# Editing a nanobody against ribonuclease VapC

The target is an archaeal ribonuclease, VapC: MSSSVRFLDSNVLVYAVVKPKKNVDERLAKIKERAREILRRIDRGEERVVTTVVHVSEIANVIESLANLTKAIEVVESVLNSESVTVLDVTKEDYIEATLVARERGVSVNDALAYVVMMRLGIREIYTFDERHFTSLGVKIV

The starting nanobody, numbered sequentially along its chain: DVQLVESGGGLVQPGGSLRLSCAASESDIFLDNIAWYRQGPGEQRELVAVIFFLGNINYADSVKGRFTISRDNAKNMVYLLMSNLRPEDTAVYYCNRYRSTPWGQGTQVTVSS

The two are predicted to dock like this:
């Protein structure tokens, strides 16, 4: 079993799943295709990834807002049932640590939480399209 | 606005095999939870198999080990490979998004000597 595990940020699923309301420019089209490529590897069991229950909650909220409730439930069910996605619990203590990192580094609390979890588990690579926040955290965006 | 169209039904002898197809017109089908259902004469529609986005698959107990659901993302297709068919598998088969409406016309599978 490969030890090369990556963190999966919420926006990968959001970009892959949410249909644009109007024509997409070339940049957005490339982002969506990259997101789908990542998810195809996970779907086929070719790659295993880690995320947290907080990031799943973010997926649910954002997809419900940008698409609809039914789609949000379907995506969350799929993530929670996938053998290729490990969804970690998050404690209050984890989230407190994340707030400290968020304040220090000027990133969102959930991005800081991803960092906290990554460092704890020795994960150095993340699937995300939030280049600004994760570059400032010093992890490799793949 | 996404249409799912079933095909591949027919007449087959007991013990035979048949592959049903579910074609999506305008979606990336791998992002959807797609299910096959069936309705036999005078019976309620029942779930046969579902393939979830990100790879999880569930089967009804009555078809486990005999039926295989699969997805071809390049062709935007979901398949139901039915093996070791029995007369009780005779039904109209439907594909749809899991727990969704409305239903297509379905494809008839008849297992008979």
């Amino acid at each position: 079993m490969s030890s090369s595990v990556r963190f999966l940020d919420s926006n990968v699923l959001v970009y892959a799943v949410v249909k644009p309301k109007k024509n997409v420019d070339e940049r957005l089209a490339k982002i969506k295709e990259r997101a789908r490529e990542i998810l195809r590897r996970i779907d086929r069991g070719e790659e295993r990834v880690v995320t947290t229950v907080v990031h799943v909650s973010e997926i649910a909220n954002v997809i419900e807002s940008l698409a609809n409730l039914t789609k949000a439930i379907e995506v969350v069910e799929s993530v929670l049932n996938s053998e290729s996605v490990t969804v970690l619990d998050v404690t209050k203590e984890d989230y407190i640590e994340a707030t400290l990192v968020a304040r220090e580094r000027g990133v969102s609390v959930n991005d800081a939480l991803a960092y906290v979890v990554m460092m704890r588990l020795g994960i150095r690579e993340i699937y995300t399209f939030d280049e600004r926040h994760f570059t400032s955290l010093g992890v490799k965006i793949v | 606005d996404v249409q799912l169209v079933e095909s591949g039904g027919g007449l087959v002898q007991p013990g035979g095999s048949l592959r049903l197809s579910c074609a999506a017109s305008e979606s990336d089908i791998f992002l959807d939870n797609i299910a096959w259902y069936r309705q036999g004469p005078g019976e309620q529609r029942e779930l046969v198999a579902v393939i979830f986005f990100l790879g999880n698959i569930n089967y009804a107990d009555s078809v486990k080990g005999r039926f295989t659901i699969s997805r071809d993302n390049a062709k935007n297709m979901v398949y139901l490979l039915m093996s070791n068919l029995r007369p009780e598998d005779t039904a109209v088969y439907y594909c749809n998004r899991y727990r969704s409406t409305p239903w297509g016309q379905g494809t008839q599978v008849t297992v008979s000597s």

All structures and outcomes here are computed predictions, not measurements, and real binding may differ.

## Candidate 1: F52Y and L54D

Let's talk about F52Y and L54D, both in the binder's CDR2 loop. Together they are predicted to hurt binding badly.

In the starting design, L54 rests against the target's I42 and V79, while F52 only grazes its D43 and S78. The variant has no reliable bound position. Putting a charge on a hydrophobic patch is a plausible cause, though the added hydroxyl at 52 may contribute. The starting sequence remains the working design.

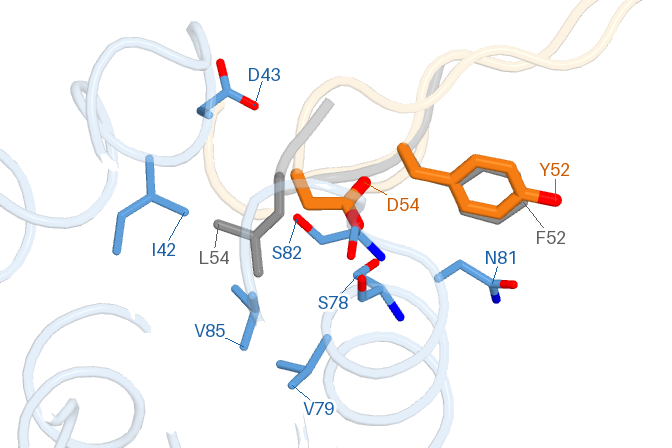
L54D and F52Y laid onto the earlier design's pose, with old side chains in gray, new ones in orange, and target residues including I42, D43 and V79 in blue. The close-ups each come from a single predicted structure, whose polar contacts are dashed; the description keeps to bonds found in a majority of the models.

## Candidate 2: F30R and F53Y

As a result of F30R in CDR1 and F53Y in CDR2, predicted affinity drops sharply.

The binder's F30 lies against the target's R36, L39, R40 and D43, and F53 against its L13, V17, L39 and S78. An arginine at 30 could be repelled by the two target arginines, but the new complex is too uncertain to show this.

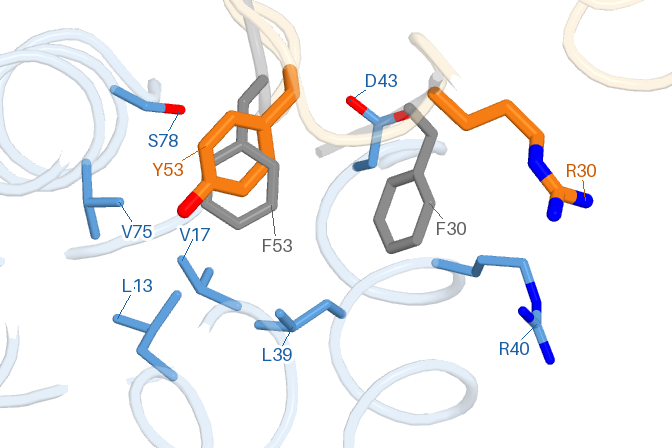
F53Y and F30R near the target's L13, V17, L39 and R40.

## Candidate 3: D28Y and F53Y

Carrying D28Y and F53Y, the binder is expected to hold the target far more weakly than the working design does.

D28, in CDR1, forms salt bridges with the target's R36 and R40, which a neutral tyrosine cannot do. No dependable pose emerges, and this pair alone cannot tell us which edit is responsible.

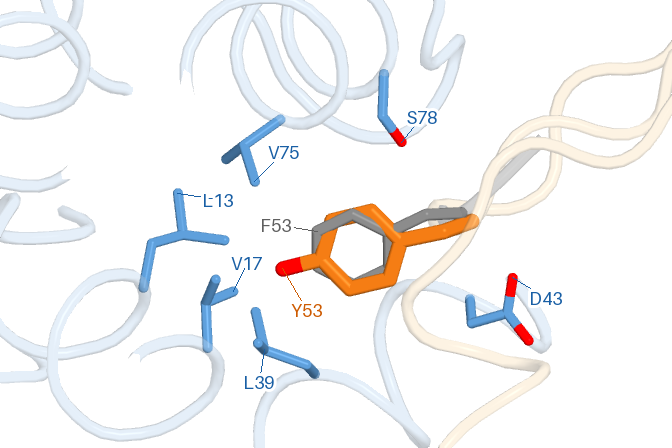
F53Y among the target's L13, V17, L39 and S78.

## Candidate 4: L31F and F53Q

Introduced into the binder, L31F and F53Q leave predicted affinity severely compromised.

L31, in CDR1, leans on the target's R36, and its backbone hydrogen-bonds to the target's K71. Phenylalanine adds bulk there, while glutamine at 53 puts a polar amide where a ring met hydrophobic side chains. Either could be costly, and the new contacts are unresolved.

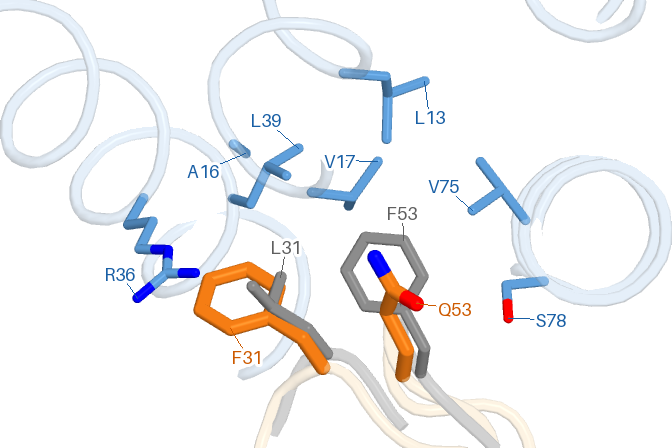
F53Q and L31F with the target's L13, V17, R36 and L39.

## Candidate 5: F53W

The prediction is that F53W weakens binding.

Tryptophan keeps the position aromatic, yet the binder can no longer be placed with confidence. Its double ring may be too large for the space that phenylalanine occupies beside the target's L13, V17 and L39.

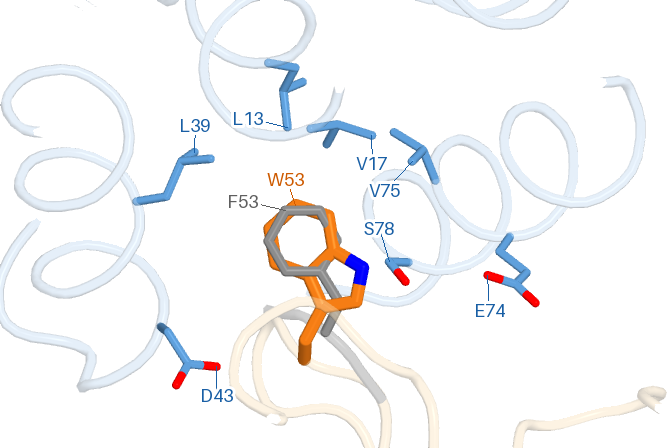
F53W beside the target's L13, V17, L39 and V75.

## Candidate 6: D28N and F30V

In the D28N and F30V variant, modelled recognition of the target is much poorer.

Asparagine removes the charge that paired with the target's R36 and R40, and valine offers those same residues much less surface than a ring does. With no trustworthy pose, a loosened CDR1 is only an inference. The working design is still the starting sequence.

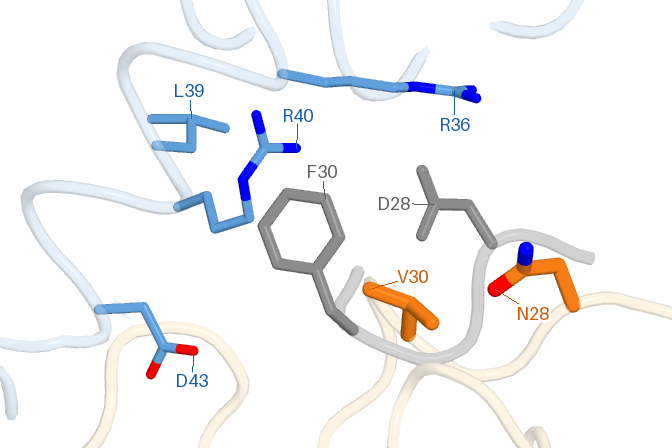
F30V and D28N near the target's R36, L39, R40 and D43.

## Candidate 7: F53Y

Let's talk about F53Y on its own. It is predicted to help binding, and it enters the working design.

Y53 keeps the backbone hydrogen bond to the target's S78, but trades the hydrophobic patch for the target's D43, perhaps a better neighbor for a hydroxyl. The binder's L31 now reaches target L13, F30 reaches target A16, and N33 hydrogen-bonds to the backbone of target E74. In exchange, D28 and F30 let go of the target's R40, and F30 also leaves its D43.

In hindsight, F30R and D28Y look like the damaging edits in candidates 2 and 3.

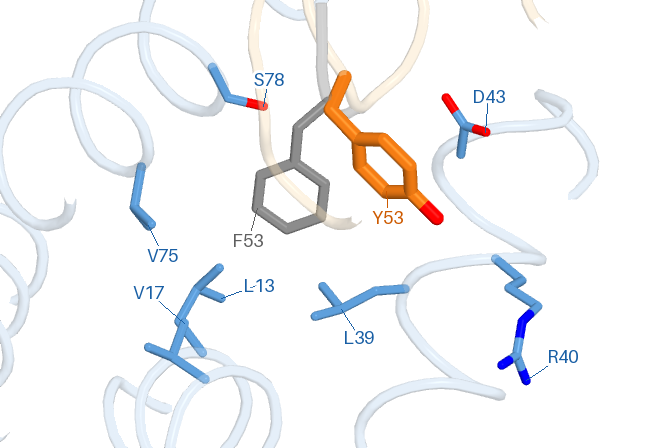
F53Y with the target's L13, L39, D43 and S78.

## Candidate 8: L31W and L54H

As a result of L31W and L54H, computed affinity falls steeply.

In the working design, L31 touches the target's L13 and V75, and L54 nestles among target residues including L39, I42 and V79. Tryptophan may crowd the first site, and histidine may be too polar for the second. No firm pose is available to distinguish these explanations.

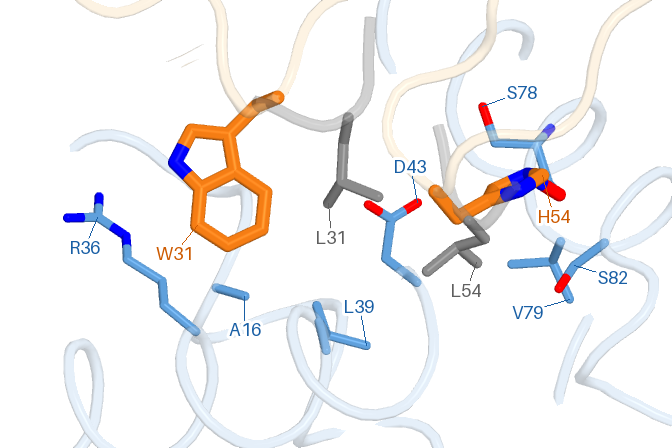
L54H and L31W near the target's A16, R36, L39 and V79.

## Candidate 9: D28N and F52Y

Carrying D28N and F52Y, the binder forms a predicted interaction far weaker than the working design's.

The first edit gives up the remaining salt bridge to the target's R36. The second adds a hydroxyl to a ring that now lies against the target's E77 and N81. The resulting contacts are uncertain. Both edits have appeared in other losing pairs, but neither is isolated.

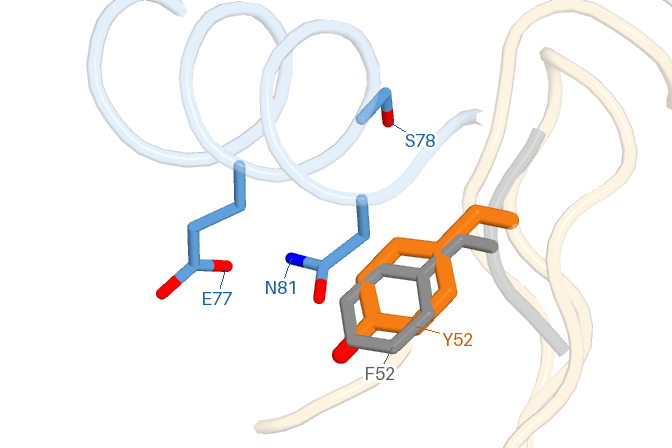
F52Y beside the target's E77, S78 and N81.

## Candidate 10: F30W and L54V

Introduced together, F30W and L54V give a greatly reduced modelled affinity.

Both preserve hydrophobic character, so shape is the likelier problem. Tryptophan enlarges the ring that meets the target's A16, R36 and L39, while valine shortens the side chain reaching for its I42 and V79. The variant finds no convincing position on the target.

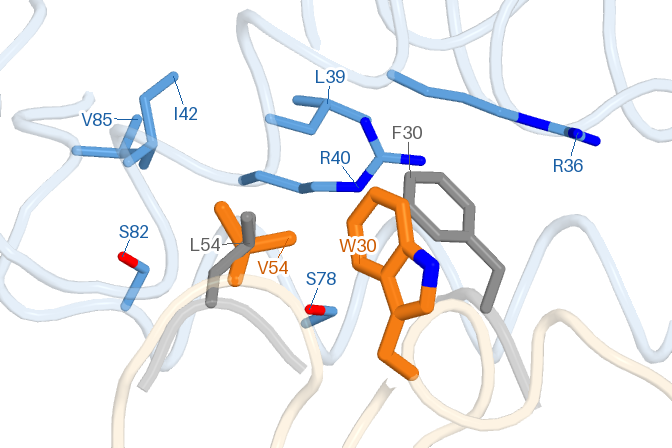
L54V and F30W with the target's R36, L39, I42 and S82.

## Candidate 11: G55Y

The expectation is that G55Y, in CDR2, weakens binding dramatically.

The backbone of G55 hydrogen-bonds to the target's D43. Glycine fits tight spaces and allows backbone angles that other residues resist, so tyrosine may clash or distort the loop. The variant's pose is too uncertain to say which.

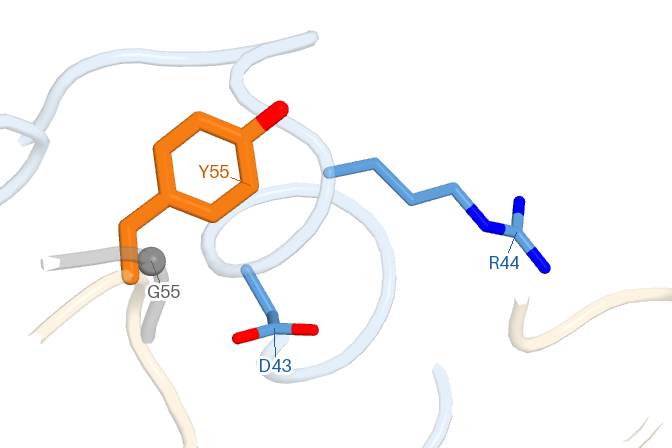
G55Y next to the target's D43 and R44.

## Candidate 12: D32Y and N56G

In the D32Y and N56G variant, predicted recognition of the target is better, and both edits join the working design.

D32, in CDR1, had a salt bridge with the target's K71 but also sat near the like charge of its E74. N56, in CDR2, hydrogen-bonded to the target backbone at N81 and E83. Both replacements only brush the target. Meanwhile, the backbone of binder N33 gains a hydrogen bond to E74, and F30 shifts from the target's A16 and R36 to its R40 and D43. The binder's L31 loses target L13.

Less repulsion or a more pliable loop could explain the gain, and neither edit can claim it alone.

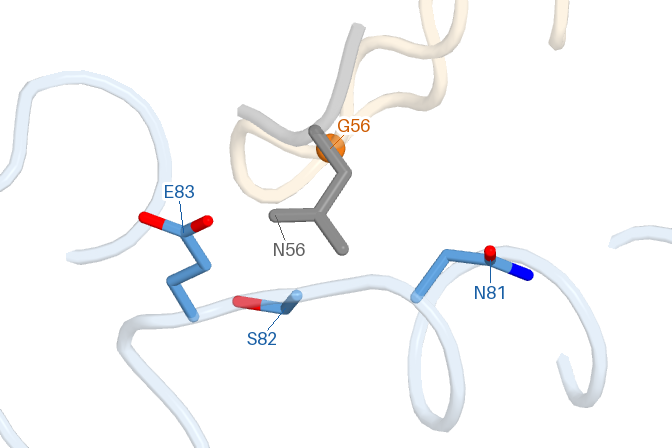
N56G near the target's N81, S82 and E83.

## Candidate 13: F30Y and L31F

Let's talk about F30Y and L31F. This pair is predicted to hurt binding.

Where F30 met the target's L39, R40 and D43, Y30 keeps only R40. F31 retains the backbone bond to the target's K71 and adds contact with its R36, which apparently does not make up the difference.

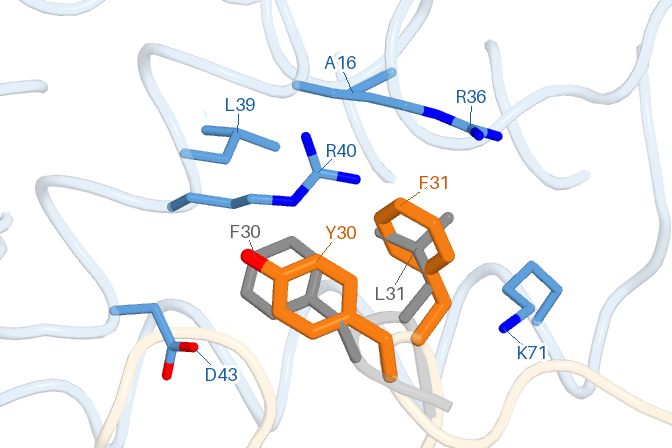
L31F and F30Y with the target's R36, L39, R40 and K71.

## Candidate 14: Y53F and N58K

As a result of Y53F and N58K, predicted affinity increases, and both are carried forward.

By this stage Y53 rests on the target's V75 and S78. Restoring phenylalanine gives up the backbone bond to S78 but recovers the target's L13, V17 and L39. Further along CDR2, K58 hydrogen-bonds to the target's N81, just as asparagine did.

Tyrosine came out ahead in candidate 7, so either the preference at 53 depends on the surrounding edits, or lysine supplies the gain.

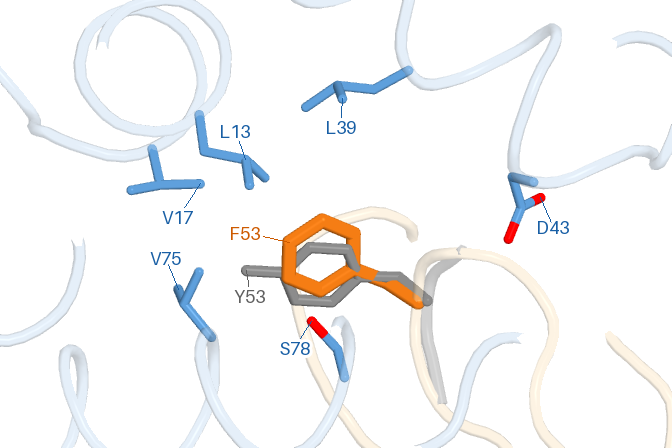
Y53F among the target's L13, V17, L39 and S78.

## Candidate 15: F52K and K58E

Carrying F52K and K58E, the binder has a modelled interaction much weaker than the working design's.

F52 covered the target's E77, S78 and N81, whereas K52 merely skims its D43. E58 loses the bond to N81 and finds no steady partner. The binder's N33 also comes away from target E74, and a regained salt bridge from D28 to target R40 does not rescue the design.

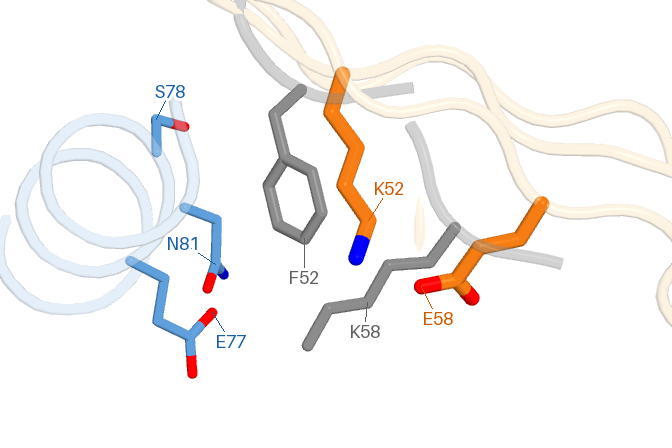
F52K and K58E near the target's E77, S78 and N81.

## Candidate 16: F52K

Introduced alone, F52K leaves expected affinity heavily compromised.

Lysine might seem a natural partner for the target's E77, but again it only grazes target D43, and the binder's N33 loses its hydrogen bonds with target E74. This edit is enough for a large loss, which suggests that the ring both covers the target helix and helps seat CDR1.

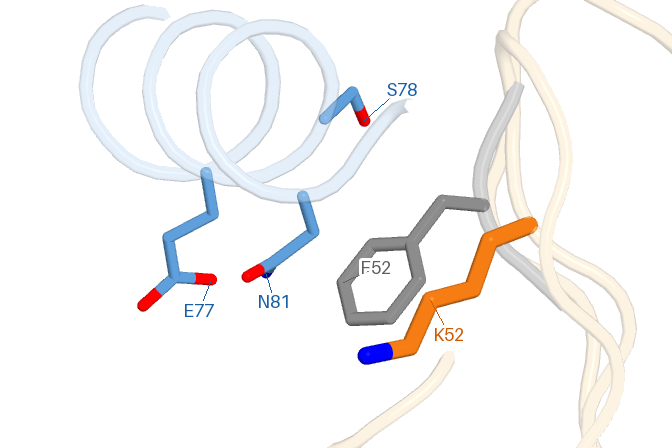
F52K beside the target's E77, S78 and N81.

## Candidate 17: L54F

The prediction is that L54F weakens binding.

The ring keeps leucine's contacts with the target's L39, I42 and V79 and also reaches its L13, S82 and V85. However, the backbone at 54 now hydrogen-bonds to target S78 in place of D43 and S82. The extra bulk may push the loop out of position, costing more than the added packing returns.

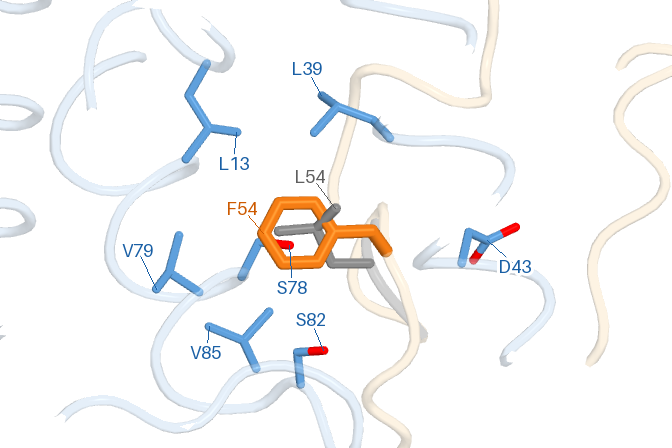
L54F with the target's L13, L39, V79 and V85.

## Candidate 18: L54S

In the L54S variant, computed recognition of the target is far poorer.

Serine hydrogen-bonds with the target's S78, but the contacts with its L39, I42 and V79 disappear, as do the backbone bonds to its D43 and S82. A small polar side chain seems unable to replace leucine as an anchor.

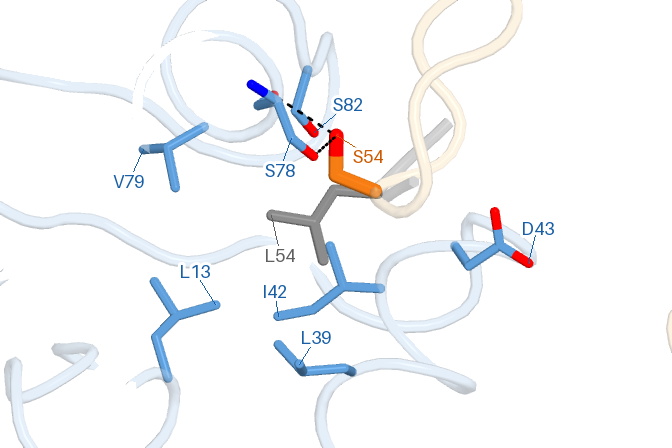
L54S near the target's L39, I42, S78 and V79.

## The final design

The best design is candidate 14, which is predicted to bind far better than the start. It carries D32Y, N56G and N58K, with position 53 back at phenylalanine.

Its sequence: DVQLVESGGGLVQPGGSLRLSCAASESDIFLYNIAWYRQGPGEQRELVAVIFFLGGIKYADSVKGRFTISRDNAKNMVYLLMSNLRPEDTAVYYCNRYRSTPWGQGTQVTVSS

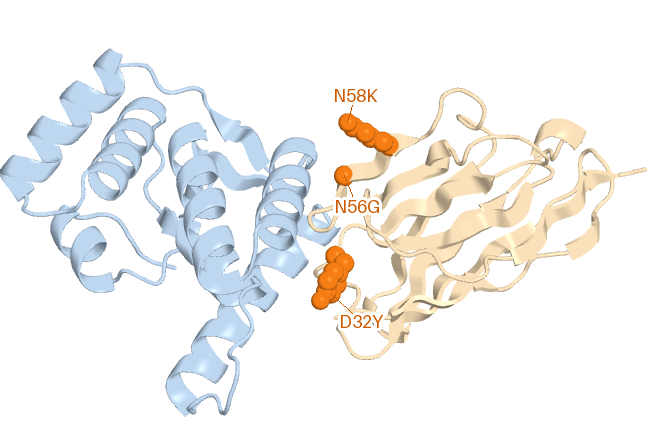
The whole final complex, with the target in pale blue, the binder in pale orange, and side chains that differ from the start as orange spheres.

## What VapC wants from a binder

The predictions favor a closely fitted hydrophobic CDR2 against the target's helices. That means phenylalanine at binder position 52, over the target's E77, S78 and N81, and leucine at 54, against its L39, I42 and V79. Position 53 takes phenylalanine or, depending on context, tyrosine. Glycine is favored at 55, where the backbone bonds to target D43.

Around this core, the binder's F30 lies on target L39, R40 and D43, while N33 and K58 hydrogen-bond to target E74 and N81. The binder's R71, R97 and R99 form salt bridges with target D43, E74 and E77, respectively, though no edit tests them. A neutral residue at 32 together with glycine at 56 is also favored.

The predictions argue against lysine at 52, tryptophan at 53, phenylalanine or serine at 54, and tyrosine at 55. Every pair that alters 28, 30 or 31 also loses ground, although those positions are never edited alone. On this modelled surface, a side chain that fits and preserves the backbone hydrogen bonds appears to be worth more than a larger one that touches more of the target.